# Changing a minibinder against the Burkholderia toxin RelE

The target is the addiction module toxin RelE from Burkholderia: MAIKSIRRKARFQKEYDGLTDELRGQVDDALRDLMSDPIPAGRRFHSLNGFKNPKIYTIDVTSNKAYKISVEIDGTCATLRRVATHREIDRAP

The starting minibinder is: GEEEEEEEMSLEEYLEELFVDRVMGSPRFRRLRRALGMSKSEFEAFTERFYLATGLSSTEAWRELLRIFERRAARKLQ

Predicted structure:
Amino acid sequence: MAIKSIRRKARFQKEYDGLTDELRGQVDDALRDLMSDPIPAGRRFHSLNGFKNPKIYTIDVTSNKAYKISVEIDGTCATLRRVATHREIDRAP
Amino acid sequence: GEEEEEEEMSLEEYLEELFVDRVMGSPRFRRLRRALGMSKSEFEAFTERFYLATGLSSTEAWRELLRIFERRAARKLQ
């Protein structure tokens, strides 16, 4: 199931704008992989336990897994919630 | 206001906007644009067409675009 469209939370955009050029490029590459069917296994795309209404998913940004993106999914539309360190995402996706 | 309404858009279009914004905001690309004598609108349009045409990842597209403009700038100095 490939993502075709997105919506953005204001927090996602603020966090994205605070990233370095290198990290922003890596984020863009991770977002591009959301269009793949299947999403590459290295992105470790999965839902987070304990979050319902809505369910929250994460996708890894960096190969060392230091940064993640959290999203909500409705059909083929992903709402981009946050981009932050894995610690921040795990605590407050 | 502080809150923006969510706006649904194509992911492909969003990635293009992100790429173009990063290029246009880059000091290195700004120096190259100036060296080439290109207006901001000309440079932006070229960047957009390049991204749409290549199918490269954003990281790869960045490297290739930089190489193209560096070669053009070097040629102009000959």

All structures and effects described here come from computation, and none was measured in an experiment.

## p.Glu6Pro + p.Leu11Phe + p.Ser57His

What happens with proline and histidine in the binder's loops and phenylalanine in its first helix? The predicted effect is strongly negative, and the starting design remains the parent.

Phe11 keeps leucine's hydrophobic partners on the target and adds Leu34, while His57 hydrogen-bonds to target Asp33. However, binder Tyr14 loses its hydrogen bond to target Gln13, and binder Gly55 its bond to target Arg32. The larger side chains may unsettle the fit.

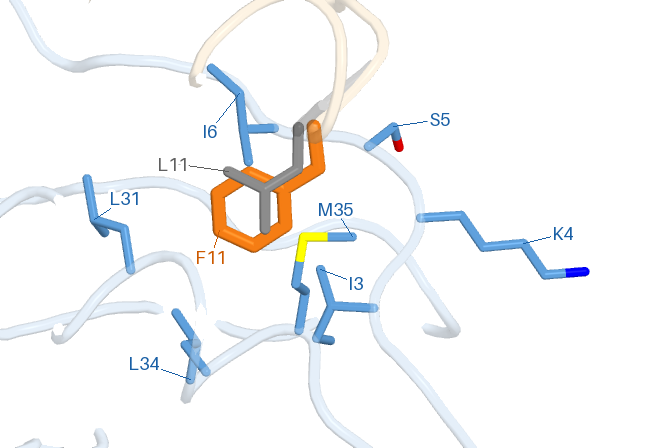
Position of p.Leu11Phe among target Ile3, Ile6, Leu31 and Met35, with the old side chain gray, the new one orange and target residues blue. These views use one predicted model apiece and draw its polar contacts as dashes; the text goes by what most predictions agree on, which may be fewer bonds.

## p.Glu6Gly + p.Ser58Gly

How does the binder take glycines in its N-terminal tail and fourth helix? The predicted effect is negative.

Gly6 forms a backbone hydrogen bond with target Arg8, and Gly58 keeps serine's bond to target Asp29, but binder Leu11 loses touch with target Ile3 and Leu31. Glycine's flexibility may loosen the helix.

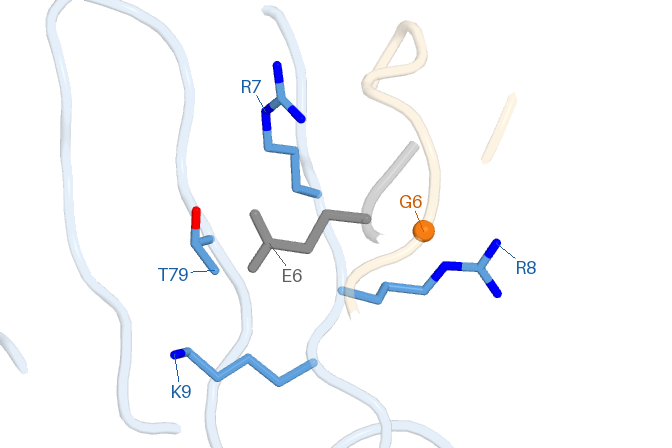
Position of p.Glu6Gly near target Arg7, Arg8 and Lys9.

## p.Arg22Ile + p.Ser58Ala

Do these polar helix residues need to be polar? The predicted effect is neutral, so the parent stays.

Ile22 gives up the salt bridge to target Asp28 and lies against target Asp21 and Arg24. Ala58 touches Asp28 and still bonds to target Asp29 through its backbone. Either the bridge matters little or the new packing offsets it.

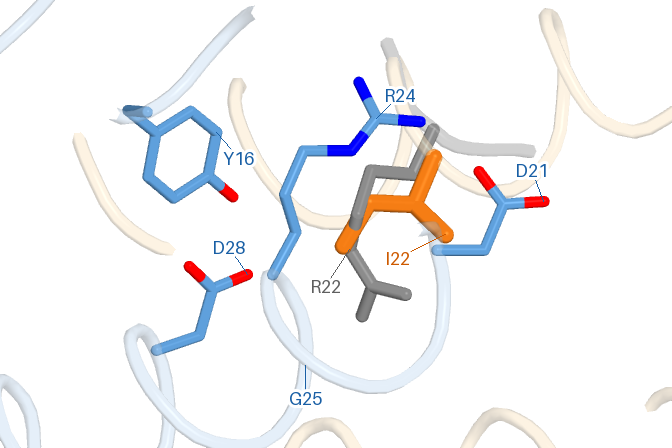
Position of p.Arg22Ile beside target Asp21, Arg24 and Asp28.

## p.Glu12Ile + p.Tyr14Ile + p.Phe19Met

What follows from aliphatic side chains at these first-helix positions? The predicted effect is strongly negative, with no reliable placement of the binder.

In the parent, Glu12 and Phe19 only graze the target, whereas Tyr14 reaches target Ile6, Arg8, Gln13, Leu31 and Leu80. Losing its broad ring and hydroxyl is the likeliest cause, though not an isolated one.

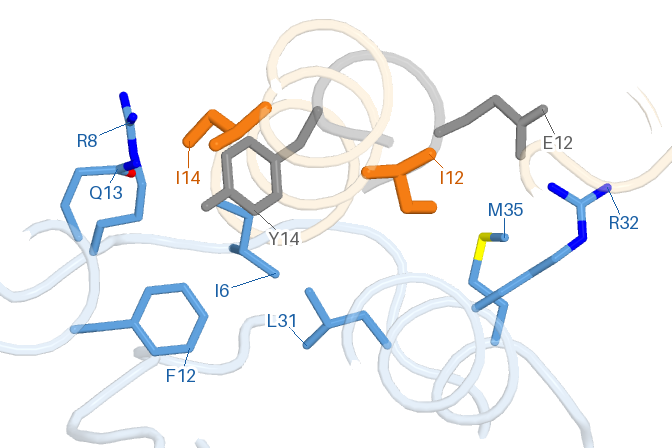
Overlay of p.Tyr14Ile + p.Glu12Ile on the parent's pose, near target Ile6, Arg8, Gln13 and Met35.

## p.Leu15Arg + p.Leu56Phe

Can a helix leucine become arginine and a loop leucine phenylalanine? The predicted effect is negative by a wide margin, and the binder's position becomes uncertain.

The parent's Leu15 rests against target Asp28 and Arg32, while Leu56 only brushes Arg32. Arginine could pair with the aspartate, but the spot may need leucine's shape more than a charge.

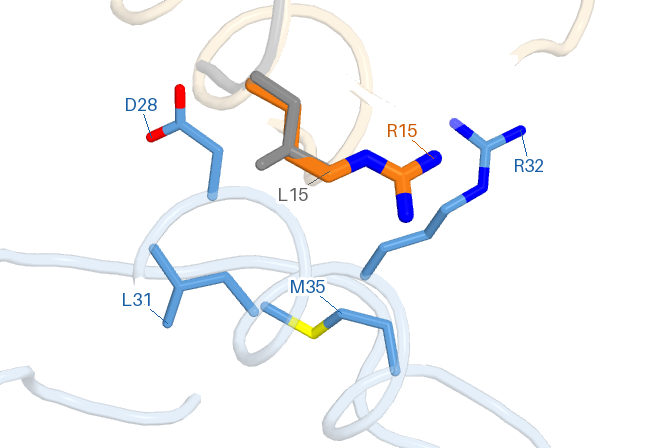
Position of p.Leu15Arg by target Asp28, Leu31 and Arg32.

## p.Glu6Trp + p.Leu56Ile

What do tryptophan in the tail and isoleucine in a loop bring? The predicted effect is essentially nil, and neither is kept.

Trp6 adds a backbone bond to target Arg8 and reaches target Gln13, while binder Leu11 slips off target Ile3. Ile56 stays as peripheral as leucine was. Both positions appear to allow some variation.

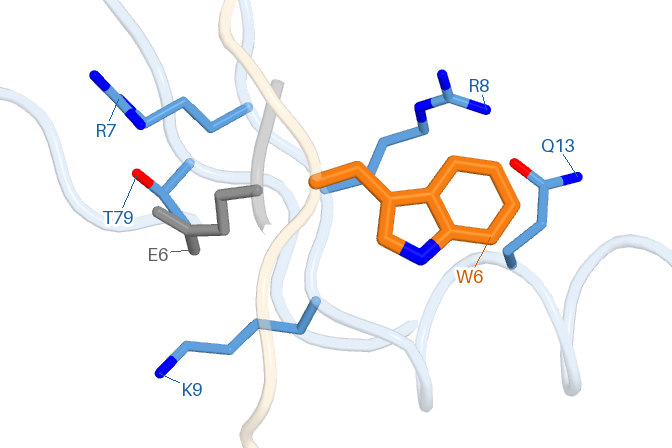
Position of p.Glu6Trp near target Arg8 and Gln13.

## p.Met9Gly + p.Leu11Val + p.Leu18Pro

How do smaller residues fare in and just before the first helix? A large negative effect is predicted, without a dependable binding pose.

The parent's Met9 and Leu11 pair by backbone with target Ile6 and Lys4, and its Leu18 meets target Tyr16 and Asp28. Shorter side chains probably leave gaps, and proline tends to break helices.

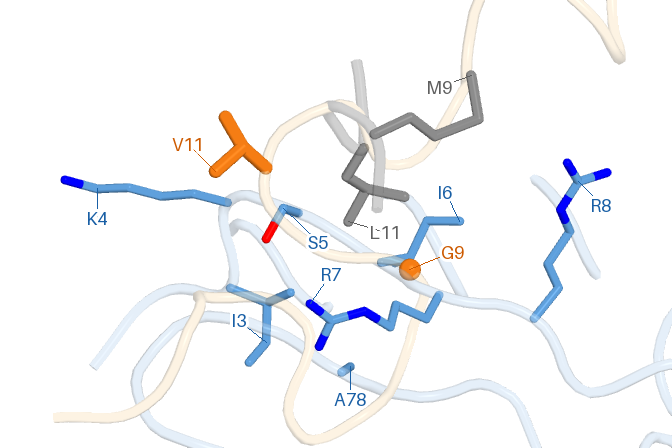
Overlay of p.Leu11Val + p.Met9Gly on the parent's pose, along target Ile3 to Arg8.

## p.Leu11Met + p.Leu18Met + p.Phe19Asp

Can methionine stand in for leucine, with aspartate replacing a phenylalanine? The predicted effect is sharply negative, and the model cannot settle on a complex.

Methionine is hydrophobic but lacks leucine's branch, which may matter against target Ile6, Leu31 and Tyr16. Asp19 also brings negative charge near target Asp28 and might destabilize the binder's fold.

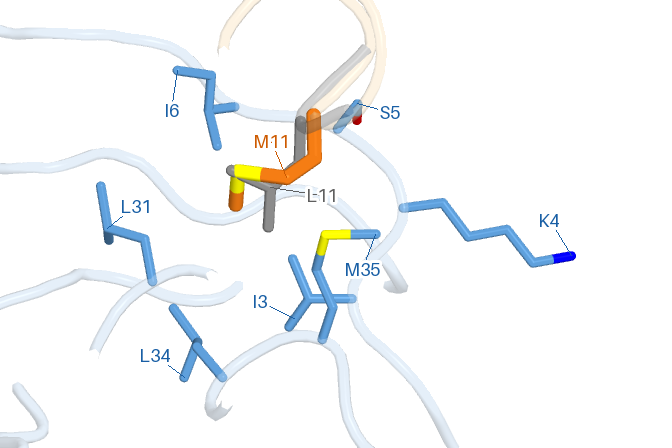
Position of p.Leu11Met among target Ile3, Ile6, Leu31 and Met35.

## p.Glu6Val + p.Leu15Ile + p.Phe19Ile

What about beta-branched residues in the tail and first helix? Here the predicted effect is strongly negative, leaving the docking uncertain.

Isoleucine branches closer to the backbone than leucine and suits helices less well, so Ile15 may fit poorly against target Asp28 and Arg32. Binder Phe19 has also been replaced only in mutants that fare badly, so it may matter despite its slight target contact.

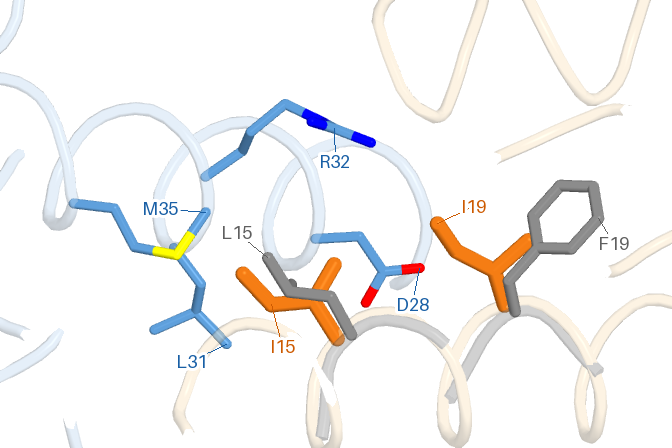
Positions of p.Leu15Ile + p.Phe19Ile near target Asp28, Leu31 and Arg32.

## p.Glu8Arg + p.Tyr14Asp

What if a tail charge is reversed and a helix tyrosine becomes acidic? The predicted effect is heavily negative, with no trustworthy pose.

The parent's Glu8 forms a salt bridge with target Arg7, which arginine would be expected to repel. Asp14, like isoleucine earlier, lacks the ring that covers target Ile6 and Leu31. Either could be enough.

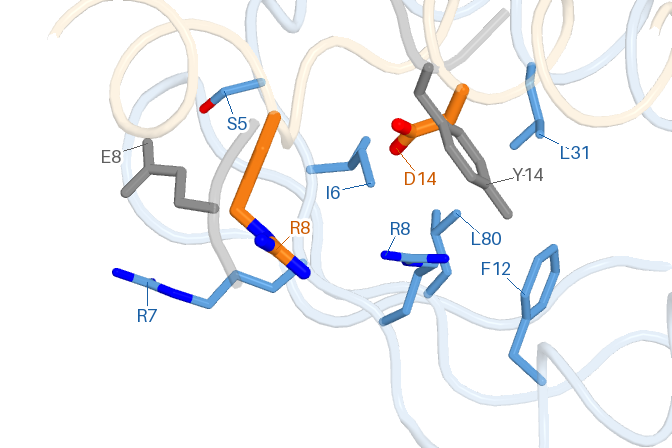
Overlay of p.Glu8Arg + p.Tyr14Asp on the parent's pose, near target Ser5, Ile6, Arg7 and Leu31.

## p.Leu11Ile + p.Leu18Trp

Does the first helix accept isoleucine and tryptophan for these leucines? The predicted effect is strongly negative, and no convincing complex emerges.

Ile11 keeps leucine's volume but alters the shape presented to target Ile6 and Leu31, while Trp18 may crowd target Tyr16. Hydrophobicity alone seems insufficient.

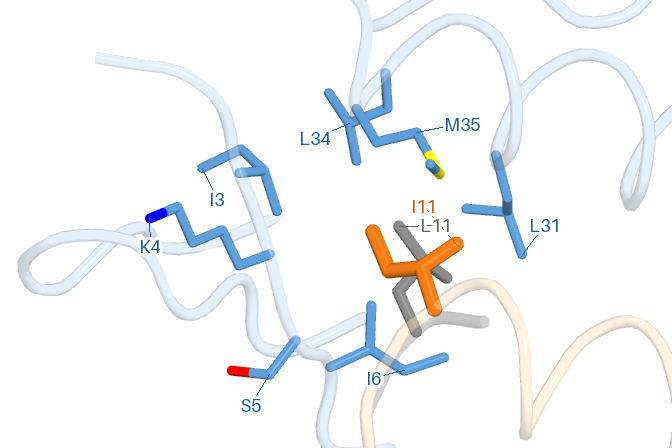
Position of p.Leu11Ile facing target Ile3, Ile6, Leu31 and Met35.

## p.Glu8Asp + p.Glu12Arg + p.Gly55Ser

What comes of a shorter tail acid, a reversed helix charge and a loop serine? The mutant has a negative predicted effect.

Asp8 keeps the salt bridge to target Arg7 but no longer reaches target Ser5 or Cys77. Ser55 loses the backbone bond to target Arg32. Arg12's new packing against target Met35 apparently does not compensate.

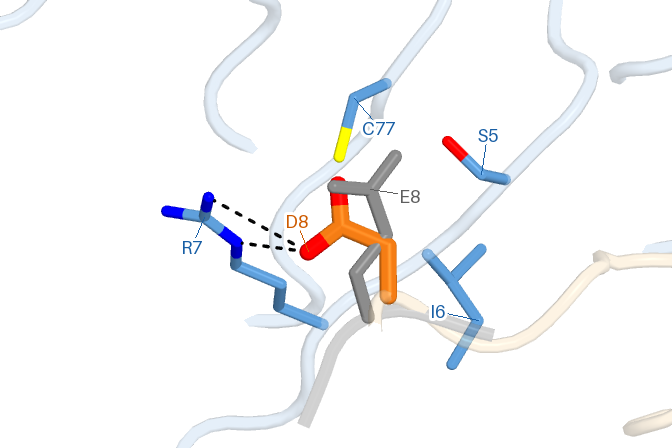
Position of p.Glu8Asp beside target Ser5, Arg7 and Cys77.

## p.Leu18Phe + p.Ser58Glu

How do a ring in the first helix and an acid in the fourth perform? The predicted effect is very negative, and the binder cannot be placed with confidence.

Phe18 may not match the space leucine fills by target Tyr16. Glu58 puts a long acidic side chain near target Asp28 and Asp29, where repulsion is plausible.

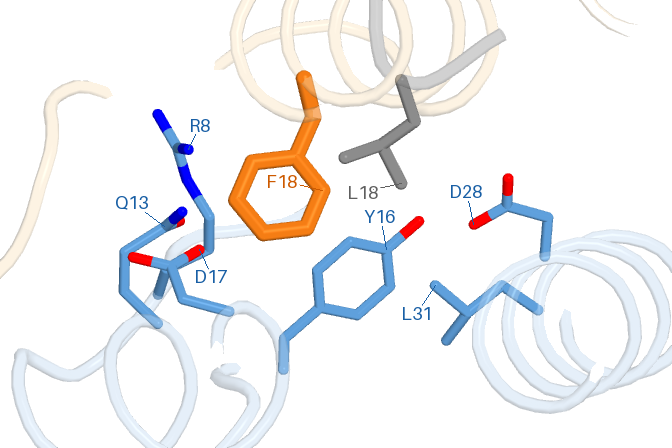
Position of p.Leu18Phe near target Tyr16, Asp28 and Leu31.

## p.Glu5Val + p.Gly25Ser + p.Ser57Pro

What do valine in the tail, serine in the first helix and proline in a loop do? The predicted effect is positive, and this mutant becomes the parent.

Glu5 had no stable partner, but Val5 lies against target Arg7 and Lys9, and binder Thr59 adds packing on target Gly25 and Asp29. Ser25 makes no lasting target contact and Pro57 only skims the surface. They may stiffen the binder, but the credit cannot be divided.

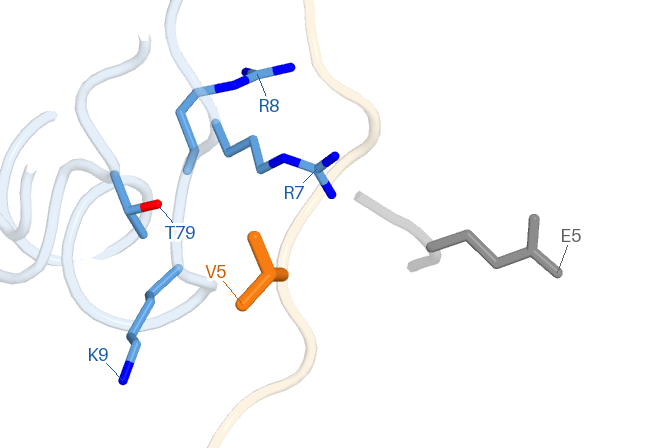
Position of p.Glu5Val near target Arg7, Arg8 and Lys9, with the earlier binder overlaid on the mutant's pose.

## p.Gly55Trp + p.Thr59Lys

Is there room for larger residues around the start of the fourth helix? Against the new parent, the predicted effect is negative.

Trp55 keeps the backbone bond to target Arg32 and adds contact with target Met35. Lys59, despite its complementary charge, loses threonine's hydrogen bonds to target Asp29 and its packing on target Gly25 and Gln26. That loss probably outweighs the gain.

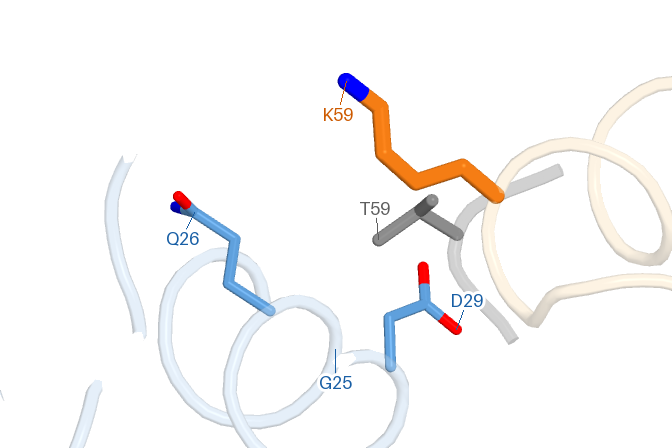
Position of p.Thr59Lys by target Gly25, Gln26 and Asp29.

## p.Glu3Pro + p.Glu6Gly

What if proline and glycine replace glutamates in the tail? A positive effect is predicted, and both changes pass into the parent.

The tail shifts along the target. Pro3, at a previously unengaged position, takes over binder Glu4's backbone bond to target Ala10, and Glu4 forms a salt bridge with target Arg7. Gly6 largely leaves target Arg8, whose backbone now pairs with binder Val5. Since Gly6 also appeared in a poorer mutant, its value may depend on its neighbors.

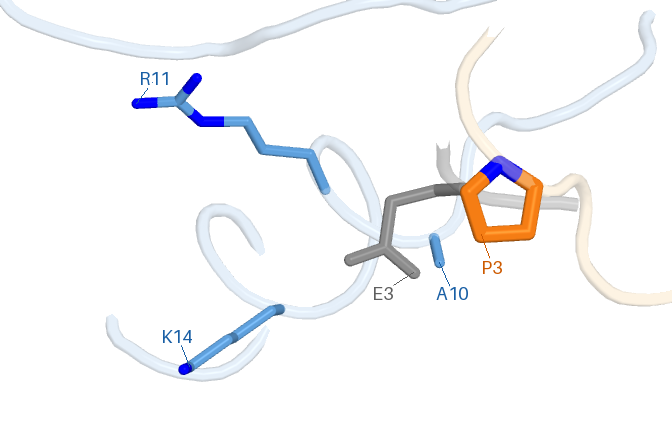
Position of p.Glu3Pro near target Ala10, Arg11 and Lys14.

## p.Met9Val + p.Glu48Arg + p.Ser58Ala

How does the parent respond to a tail valine, a third-helix arginine and a fourth-helix alanine? The predicted effect is neutral, so none is carried forward.

Val9 preserves the packing and backbone pairing with target Ile6, and Ala58 the backbone bond to target Asp29. Arg48, like glutamate, has no persistent target contact. Backbone bonds can survive a change of side chain.

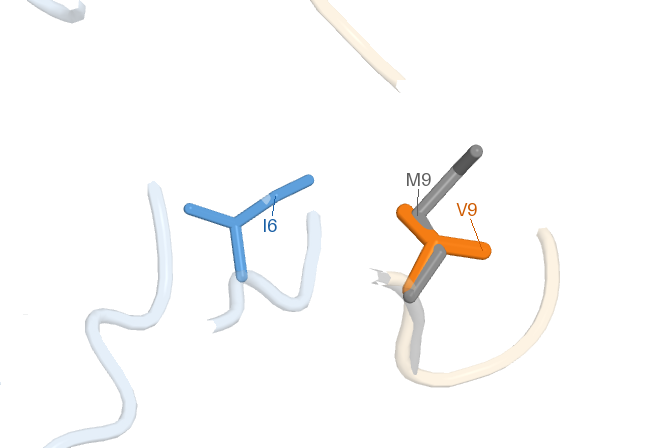
Position of p.Met9Val against target Ile6.

## What the predictions favor

The best design carries p.Glu3Pro + p.Glu5Val + p.Glu6Gly + p.Gly25Ser + p.Ser57Pro and has a confidently predicted interface: GEPEVGEEMSLEEYLEELFVDRVMSSPRFRRLRRALGMSKSEFEAFTERFYLATGLPSTEAWRELLRIFERRAARKLQ

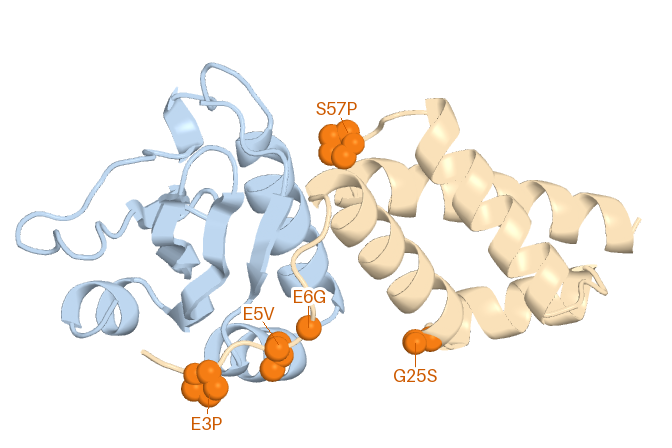
The whole final complex, with the target pale blue, the binder pale orange and side chains that differ from the start as orange spheres.

The predictions favor a tail that pairs by backbone along the target's edge from Lys4 to Ala10. Binder Glu2, Glu4 and Glu8 supply acids for target Arg11 and Arg7, with Pro3, Val5 and Gly6 between them and a hydrophobic residue at position 9 over target Ile6.

In the binder's first helix, they favor Leu11 against target Ile3, Ile6, Leu31 and Met35, Tyr14 over Ile6 and Arg8, Leu15 against Asp28 and Arg32, and Leu18 by Tyr16. Every mutant altering these or binder Phe19 fares far worse, although none of those changes was tested alone.

Farther along, binder Tyr51 and Gly55 hydrogen-bond to target Arg32, while a small residue at position 58 and Thr59 hold target Asp29. The predictions discourage reshaping the first helix's hydrophobic face, shortening or reversing Glu8, replacing Gly55 or Thr59, and placing acids beside the target's aspartates.